Interviewer: The binder covers two helices and a neighboring strand on the surface of a bacterial plasmid stabilization system protein.

The target sequence is: MPQVIYTEESKQDLVRFANFLVANEAKEQARAVVTVILSHVKKLEEFPLIGRIYPIENKEFRELKIKYGSSGYVCLYSFDPMTDIVLVHAFRHQRELGYSAF

The starting minibinder, of 94 residues, is: SKAEKEFEKSFKLILDVAGGDPDALSVAVLVLMAGFTKDISIETFKKLFKKQARKERKEGKGIFKNMSDKEIEKFLDKLEKELKKFKKKQKKKQ

Computed backbone of the complex, before any changes:
Amino acid sequence: MPQVIYTEESKQDLVRFANFLVANEAKEQARAVVTVILSHVKKLEEFPLIGRIYPIENKEFRELKIKYGSSGYVCLYSFDPMTDIVLVHAFRHQRELGYSAF
Amino acid sequence: SKAEKEFEKSFKLILDVAGGDPDALSVAVLVLMAGFTKDISIETFKKLFKKQARKERKEGKGIFKNMSDKEIEKFLDKLEKELKKFKKKQKKKQ
């Protein structure tokens, strides 16, 4: 089964989401959002190709949409079938724009 | 207490999602730590975390069933360092 690995940037993104929700007095939602995001990402261990192809420059990335209530999150990842590694590069909230070049 | 019961619910939820994956567990606990330490000290967070892990050891269930308190403290100390780094990067422009 593919192994899912999180980059430092993707971890920072999740912490940013939790801090934003806590700062806006949505502590229960902050904890639930983490759970929902991690549950969707865990599915990549079985279905690494489920995300839509999202090419950035010379690299093939994939984007997994994650719904939570009226909010949505996006997981930018890549899958290498030769190493069987899913590398999670970033997370964005539905209202955020763009990704850094990798 | 109320804080303890809320912590217990969150603890159980993240363990179910981590499913024994060390990297997913580290991310889940890091985010949990970020959420709770807005209201409680890091020392209180670690105490509550170890209390929940001890419960799992007594029941023979969960990811932490085979980890000592020292191993759990070391795991939490590593995550605290990571959280401090992330908070420094994020403090400008909340």
């Amino acid at each position: 089964m593919p192994q899912v690995i999180y980059t430092e940037e993707s971890k920072q993104d999740l912490v940013r989401f939790a801090n934003f929700l806590v700062a806006n007095e949505a502590k229960e939602q902050a904890r639930a959002v983490v759970t929902v995001i991690l549950s969707h990402v865990k599915k990549l261990e079985e279905f690494p190709l489920i995300g839509r192809i999202y090419p950035i420059e010379n690299k093939e990335f994939r984007e997994l949409k994650i719904k939570y209530g009226s909010s949505g999150y996006v997981c930018l990842y890549s899958f290498d079938p030769m190493t069987d590694i899913v590398l999670v590069h970033a997370f964005r909230h539905q209202r955020e724009l763009g990704y850094s070049a990798f | 207490s109320k804080a303890e019961k809320e912590f217990e619910k969150s603890f159980k939820l993240i363990l179910d999602v981590a499913g024994g994956d060390p990297d997913a567990l580290s991310v889940a606990v890091l985010v949990l730590m970020a959420g709770f330490t807005k209201d409680i000290s890091i020392e209180t967070f670690k105490k509550l975390f170890k209390k929940q892990a001890r419960k799992e050891r007594k029941e023979g269930k969960g990811i932490f069933k085979n980890m000592s308190d020292k191993e759990i403290e070391k795991f939490l100390d590593k995550l605290e360092k990571e959280l401090k780094k992330f908070k420094k990067k994020q403090k400008k422009k909340q």

How should we read the comparisons?

Designer: All structures and binding outcomes here are computed, and none has experimental support. Each candidate is compared with its parent, the best design so far. Substitutions are always in the binder.

Interviewer: Take Val31→Phe/Phe86→His. Val31 rests against target Leu14 and Val34, and Phe86 against target Lys11, Gln12 and Val15.

Designer: This candidate is predicted to bind worse, with no reliable placement on the target. Crowding at 31 or lost hydrophobic contact at 86 could be responsible.

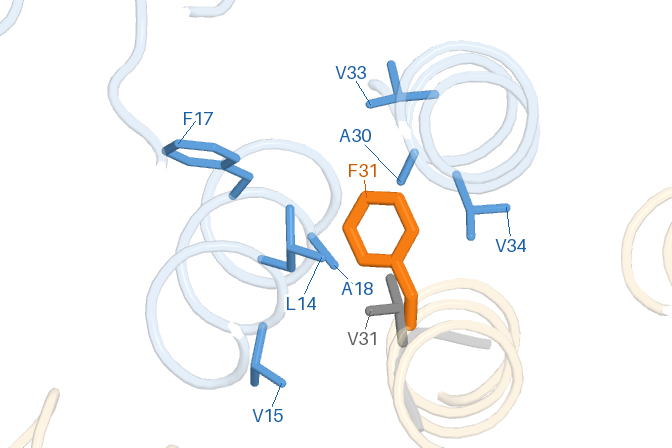
Val31→Phe near target Leu14 and Val34, with the old side chain gray, the new one orange and target residues blue. Here and below, any dashes link polar atoms that lie close in one sampled model; some don't hold up in repeat predictions, and the text doesn't count them.

Interviewer: What about Ala34→Tyr/Phe86→Met? Ala34 only grazes target Val15 and Asn19, beside the patch under binder Phe86.

Designer: It is a poorer predicted binder, and its position is uncertain. Tyrosine may not fit, or flexible methionine may replace the ring poorly.

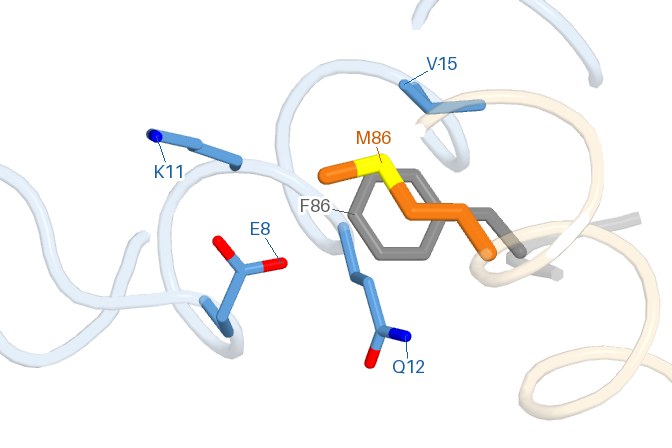
Phe86→Met near target Lys11, Gln12 and Val15.

Interviewer: And Gly35→Val/Phe36→Tyr/Glu82→Lys/Lys89→Gln? In order, the old residues brush target Val22, lie against target Arg31, sit near the like-charged target Glu8, and skim target Gln12.

Designer: This is expected to be a much stronger binder, and becomes the parent. Val35 meets target Val22 and Lys27, Lys82 forms a salt bridge with target Glu8, and Gln89 hydrogen-bonds to target Gln12, while Tyr36 makes only light contact. Added packing and better charge pairing may both help, but no substitution is isolated.

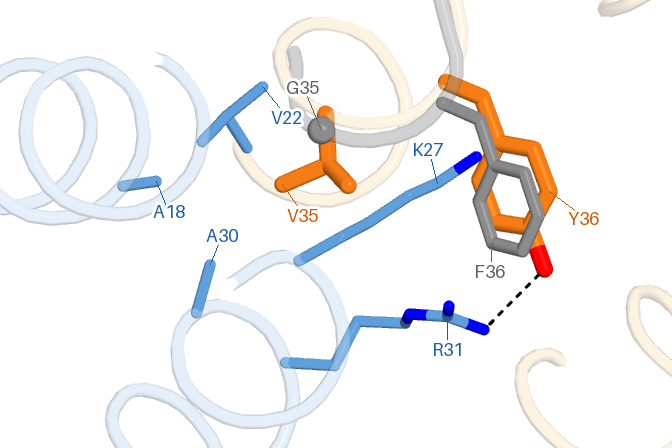
Gly35→Val/Phe36→Tyr near target Val22, Lys27 and Arg31.

Interviewer: Next is Gly19→Asn/Asp21→Arg/Asp23→Gln/Val27→Ser. Loop residues Gly19 and Asp21 lie near target Lys42 and Glu45, respectively. Asp23 and Val27 both contact target Tyr6 and Lys11.

Designer: These are expected to reduce affinity sharply, and no dependable complex emerges. Removing Asp23's charge and Val27's nonpolar surface may loosen the hold around the target's strand.

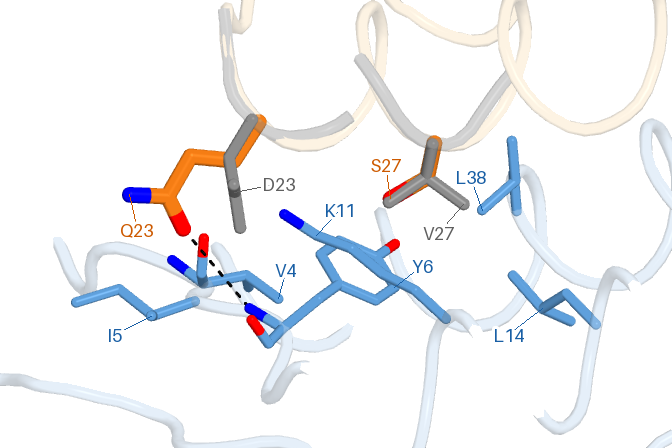
Asp23→Gln/Val27→Ser near target Tyr6 and Lys11.

Interviewer: How does Tyr36→Phe/Phe86→Ala fare? Tyr36 skims target Lys27 and Arg31, while Phe86 covers target Lys11, Gln12 and Val15.

Designer: It is expected to be a weaker binder. Phe36 settles against target Arg31, but Ala86 scarcely reaches target Gln12. Losing the ring's broad contact is the likely cost.

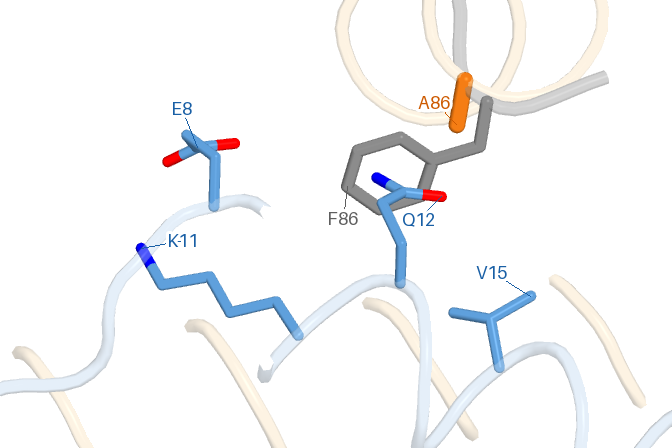
Phe86→Ala near target Lys11, Gln12 and Val15.

Interviewer: And Gln89→Lys alone, where glutamine hydrogen-bonds to target Gln12?

Designer: Predicted binding is about the same, so the parent stays. Lysine lies against that same residue, suggesting the hydrogen bond is dispensable.

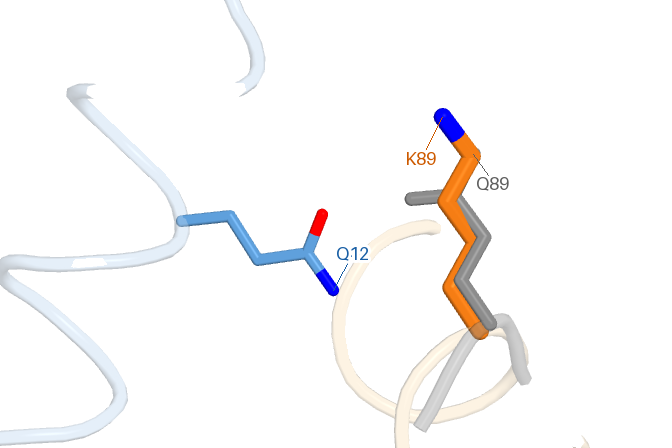
Gln89→Lys beside target Gln12.

Interviewer: What does Phe86→Tyr do to the ring over target Lys11, Gln12 and Val15?

Designer: Expected affinity is essentially unchanged, and phenylalanine stays. Tyrosine keeps those contacts and adds a hydrogen bond to target Glu8, so the shared ring seems to be what matters.

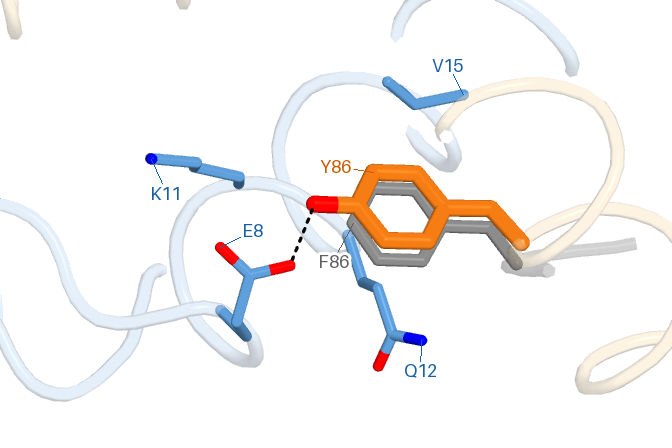
Phe86→Tyr near target Glu8, Lys11, Gln12 and Val15.

Interviewer: Consider Glu6→Tyr/Ala28→Met/Leu83→Met/Phe86→Leu. Glu6 pairs with target Arg31, Ala28 grazes target Leu38, and Leu83 and Phe86 share target Val15.

Designer: The candidate is predicted to bind far worse, without a trustworthy arrangement. It gives up an acid and an aromatic ring while enlarging a small residue, and any of these could hurt.

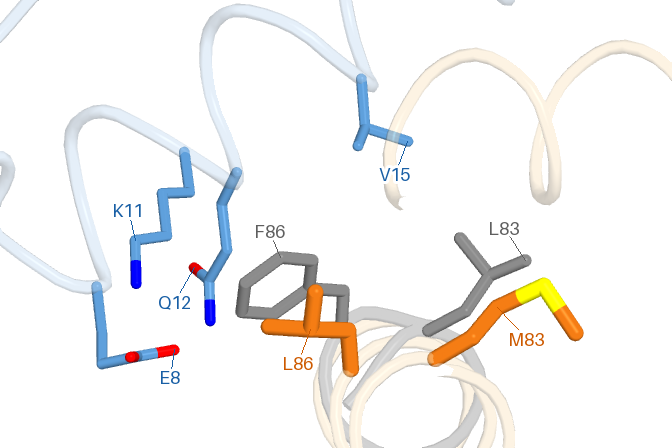
Leu83→Met/Phe86→Leu near target Gln12 and Val15.

Interviewer: What of Leu30→Phe/Gln89→Met? Leu30 touches target Val15, and Gln89 bonds to target Gln12.

Designer: That is a much poorer predicted binder. Phe30 still meets target Val15, Met89 hardly reaches target Gln12, and binder Asp23 loses its packing with target Tyr6 and salt bridge to target Lys11. Since position 89 tolerates lysine, I suspect the bulkier Phe30 shifts its helix.

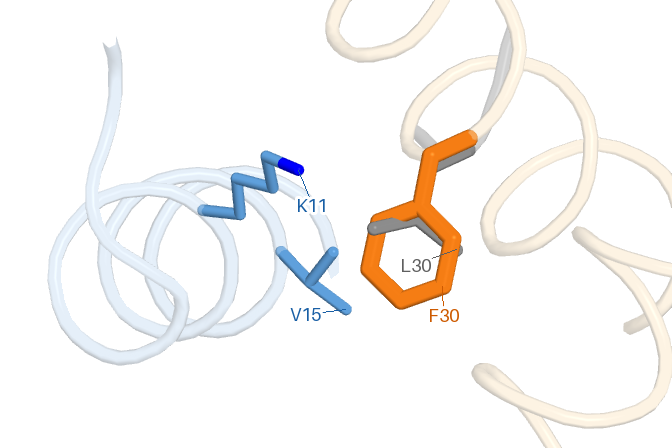
Leu30→Phe near target Lys11 and Val15.

Interviewer: And Val35→Asp, where valine sits against target Val22 and Lys27?

Designer: By itself it is expected to reduce affinity greatly. No convincing complex is predicted, but aspartate probably pays heavily for shedding water at a site suited to nonpolar contact, despite the nearby lysine.

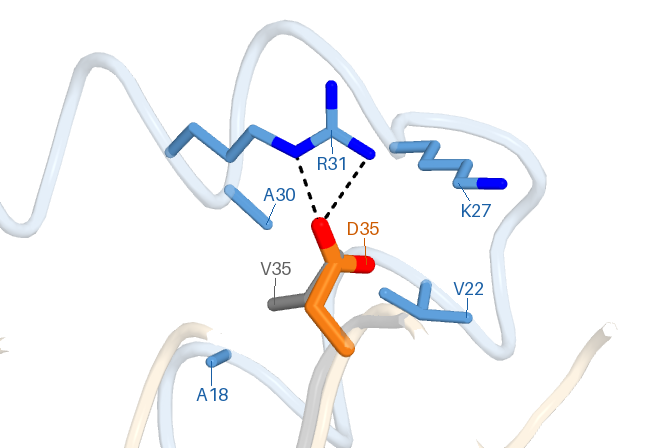
Val35→Asp near target Val22, Lys27 and Ala30.

Interviewer: Now Ser10→Gln/Asp23→Trp/Val31→Phe/Lys38→Met. Ser10 hydrogen-bonds to target Arg31, and Asp23 to target Tyr6's backbone. Val31 meets target Leu14 and Val34, and Lys38 target Val22.

Designer: It is expected to be a far weaker binder, and its placement is unresolved. Two large rings replacing compact side chains may keep the binder's second helix from seating.

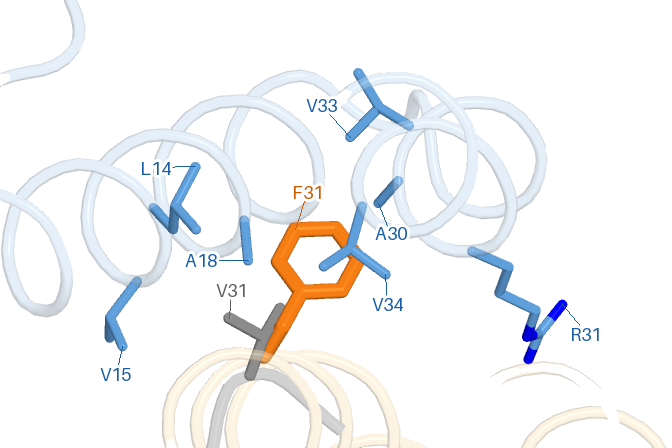
Val31→Phe near target Leu14, Ala18 and Val34.

Interviewer: What about Asp23→Glu? Besides that backbone bond, aspartate leans on target Tyr6 and pairs with target Lys11.

Designer: This candidate is predicted to bind better and becomes the parent. Glu23 keeps the backbone bond and contacts target Ile5 and Tyr6, though the salt bridge goes. Its extra length probably fits the strand more comfortably.

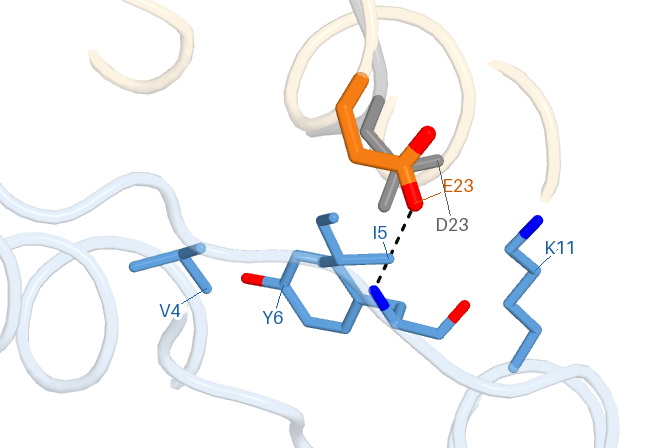
Asp23→Glu near target Ile5, Tyr6 and Lys11.

Interviewer: And Val31→Trp/Lys82→Tyr? Val31 contacts target Leu14 and Val34, while Lys82 bridges to target Glu8, close to target Lys11.

Designer: The pair is expected to reduce affinity. Trp31 reaches further, to target residues including Phe17, Leu21 and Val33, while Tyr82 only brushes target Glu8. The added contacts don't explain the result, though strain or the lost salt bridge might.

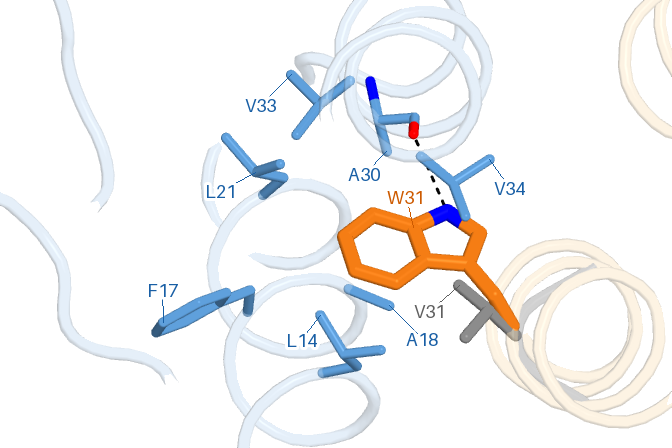
Val31→Trp among target Leu14, Phe17, Leu21, Val33 and Val34.

Interviewer: How about Asp21→Ala/Phe86→Tyr? Asp21 sits near the like-charged target Glu45, and Phe86 still covers target Lys11, Gln12 and Val15.

Designer: It is a poorer predicted binder. Ala21 makes little contact, and Tyr86 again bonds to target Glu8. Tyrosine is neutral in the earlier parent, so suspicion falls on Ala21. The contacts offer no reason, but aspartate may support the loop's shape.

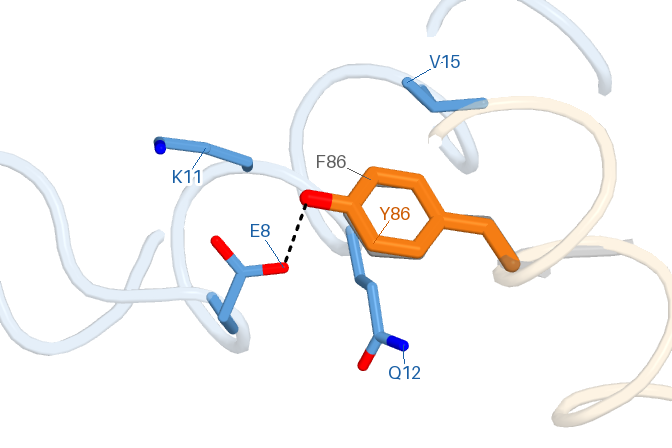
Phe86→Tyr beside target Glu8, Gln12 and Val15.

Interviewer: Take Tyr36→Phe/Lys82→Glu, with Tyr36 against target Arg31 and Lys82 paired with target Glu8.

Designer: Predicted binding holds level, and the parent stays. Phe36 keeps the contact, Glu82 pairs with target Lys11, and binder Lys85 takes over target Glu8. With reversions at 36, 82 and 89 all tolerated, Val35 looks like the main source of the earlier large gain.

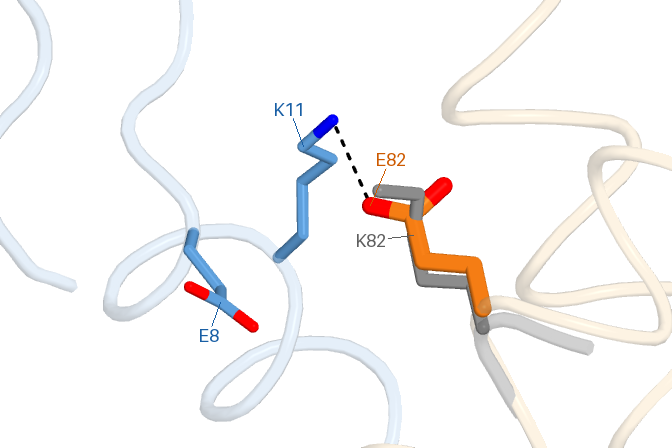
Lys82→Glu near target Glu8 and Lys11.

Interviewer: And Ser10→Arg/Lys82→Tyr? Ser10 now only skims target Arg31, and Lys82 has its bridge to target Glu8.

Designer: Together they are expected to enhance affinity, and both carry forward. Arg10 forms a salt bridge with target Glu28 and lies along target Arg31 and Ala32. Tyr82 rests on target Glu8, and binder Asp39 gains a bridge to target Arg31. Arginine's reach and charge plausibly help, though its effect isn't isolated.

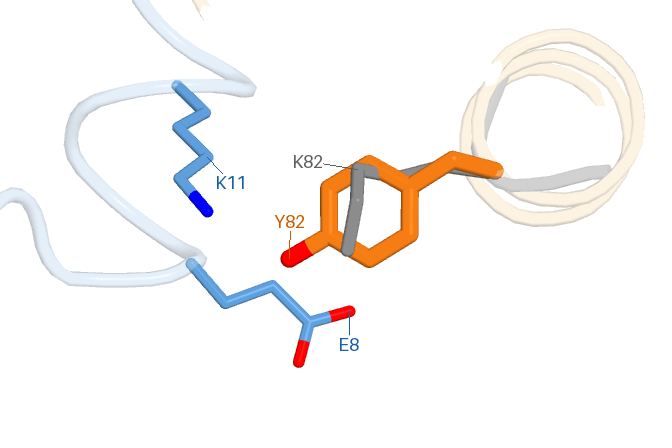
Lys82→Tyr near target Glu8 and Lys11.

Interviewer: What happens with Ala28→Lys, where alanine lightly touches target Val34 and Leu38?

Designer: It is predicted to bind much worse. Lysine presses against both and hydrogen-bonds to target Thr35, but burying a long, charged side chain among hydrophobic ones probably costs more than that bond returns.

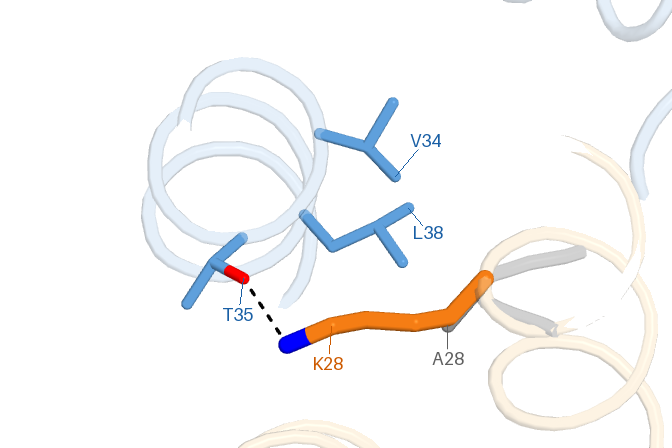
Ala28→Lys near target Val34, Thr35 and Leu38.

Interviewer: And Val17→Ala? Valine spans target Thr35, Leu38 and Ser39.

Designer: Expected affinity barely moves, and the parent keeps valine. Alanine retains only the contact with target Thr35, so the others appear to contribute little.

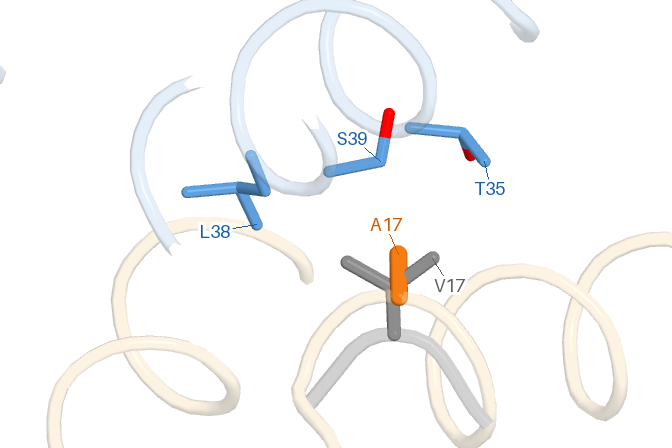
Val17→Ala near target Thr35, Leu38 and Ser39.

Interviewer: Consider Arg10→Asp/Glu23→Asp/Lys38→Pro/Glu56→Tyr. Arg10 pairs with target Glu28, Glu23 holds target Tyr6, Lys38 touches target Val22, and Glu56 has no consistent target contact.

Designer: This is expected to be a weaker binder. Asp10 pairs with target Arg31 instead, and Asp23 keeps only the backbone bond to target Tyr6. Pro38 still touches target Val22, and Tyr56 finds no lasting partner. Shorter reach at 10 and 23, or proline disturbing its helix, could be the cause.

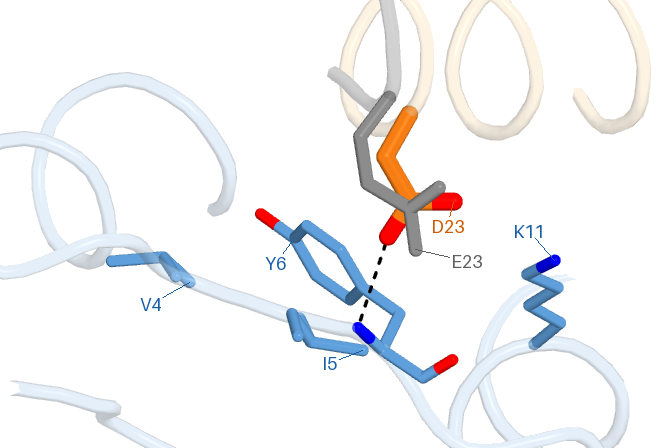
Glu23→Asp near target Ile5 and Tyr6.

Interviewer: Which design comes out best overall?

Designer: The one carrying Ser10→Arg/Asp23→Glu/Gly35→Val/Phe36→Tyr/Glu82→Tyr/Lys89→Gln. It is a far better predicted binder than the start, with a confidently modelled interface.

Its sequence is: SKAEKEFEKRFKLILDVAGGDPEALSVAVLVLMAVYTKDISIETFKKLFKKQARKERKEGKGIFKNMSDKEIEKFLDKLEKYLKKFKKQQKKKQ

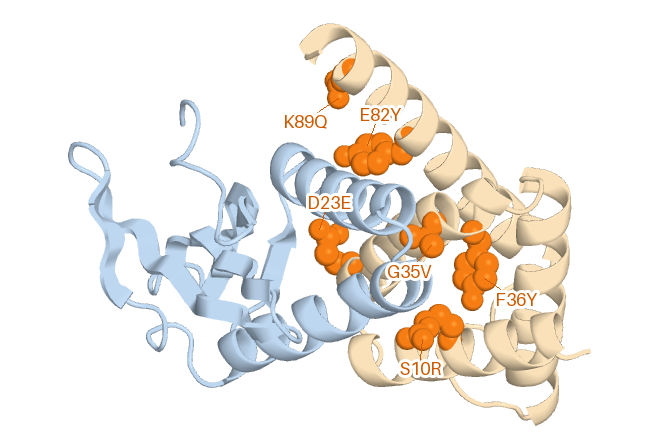
The final complex, with the target pale blue, the binder pale orange and side chains that differ from the start as orange spheres.

Interviewer: So what does this target want from a binder?

Designer: The predictions favor modest nonpolar side chains along the binder's second helix: Ala28 near target Leu38, Leu30 on target Val15, Val31 on target Leu14 and Val34, and Val35, which ends up against target Ala30 and Arg31. They also favor phenylalanine or tyrosine at 86, over target Gln12 and Val15.

Around that core, they prefer glutamate at 23 to reach target Tyr6's backbone, and arginine at 10 facing target Glu28, at least together with Tyr82. Binder positions 17, 36, 82 and 89 tolerate some variation.

The clearest things to avoid are lysine at 28 and aspartate at 35, both charges on largely nonpolar surface. Large rings at 30 or 31, and replacing Phe86 with anything tested other than tyrosine, also look unfavorable, though that evidence comes only from combined substitutions.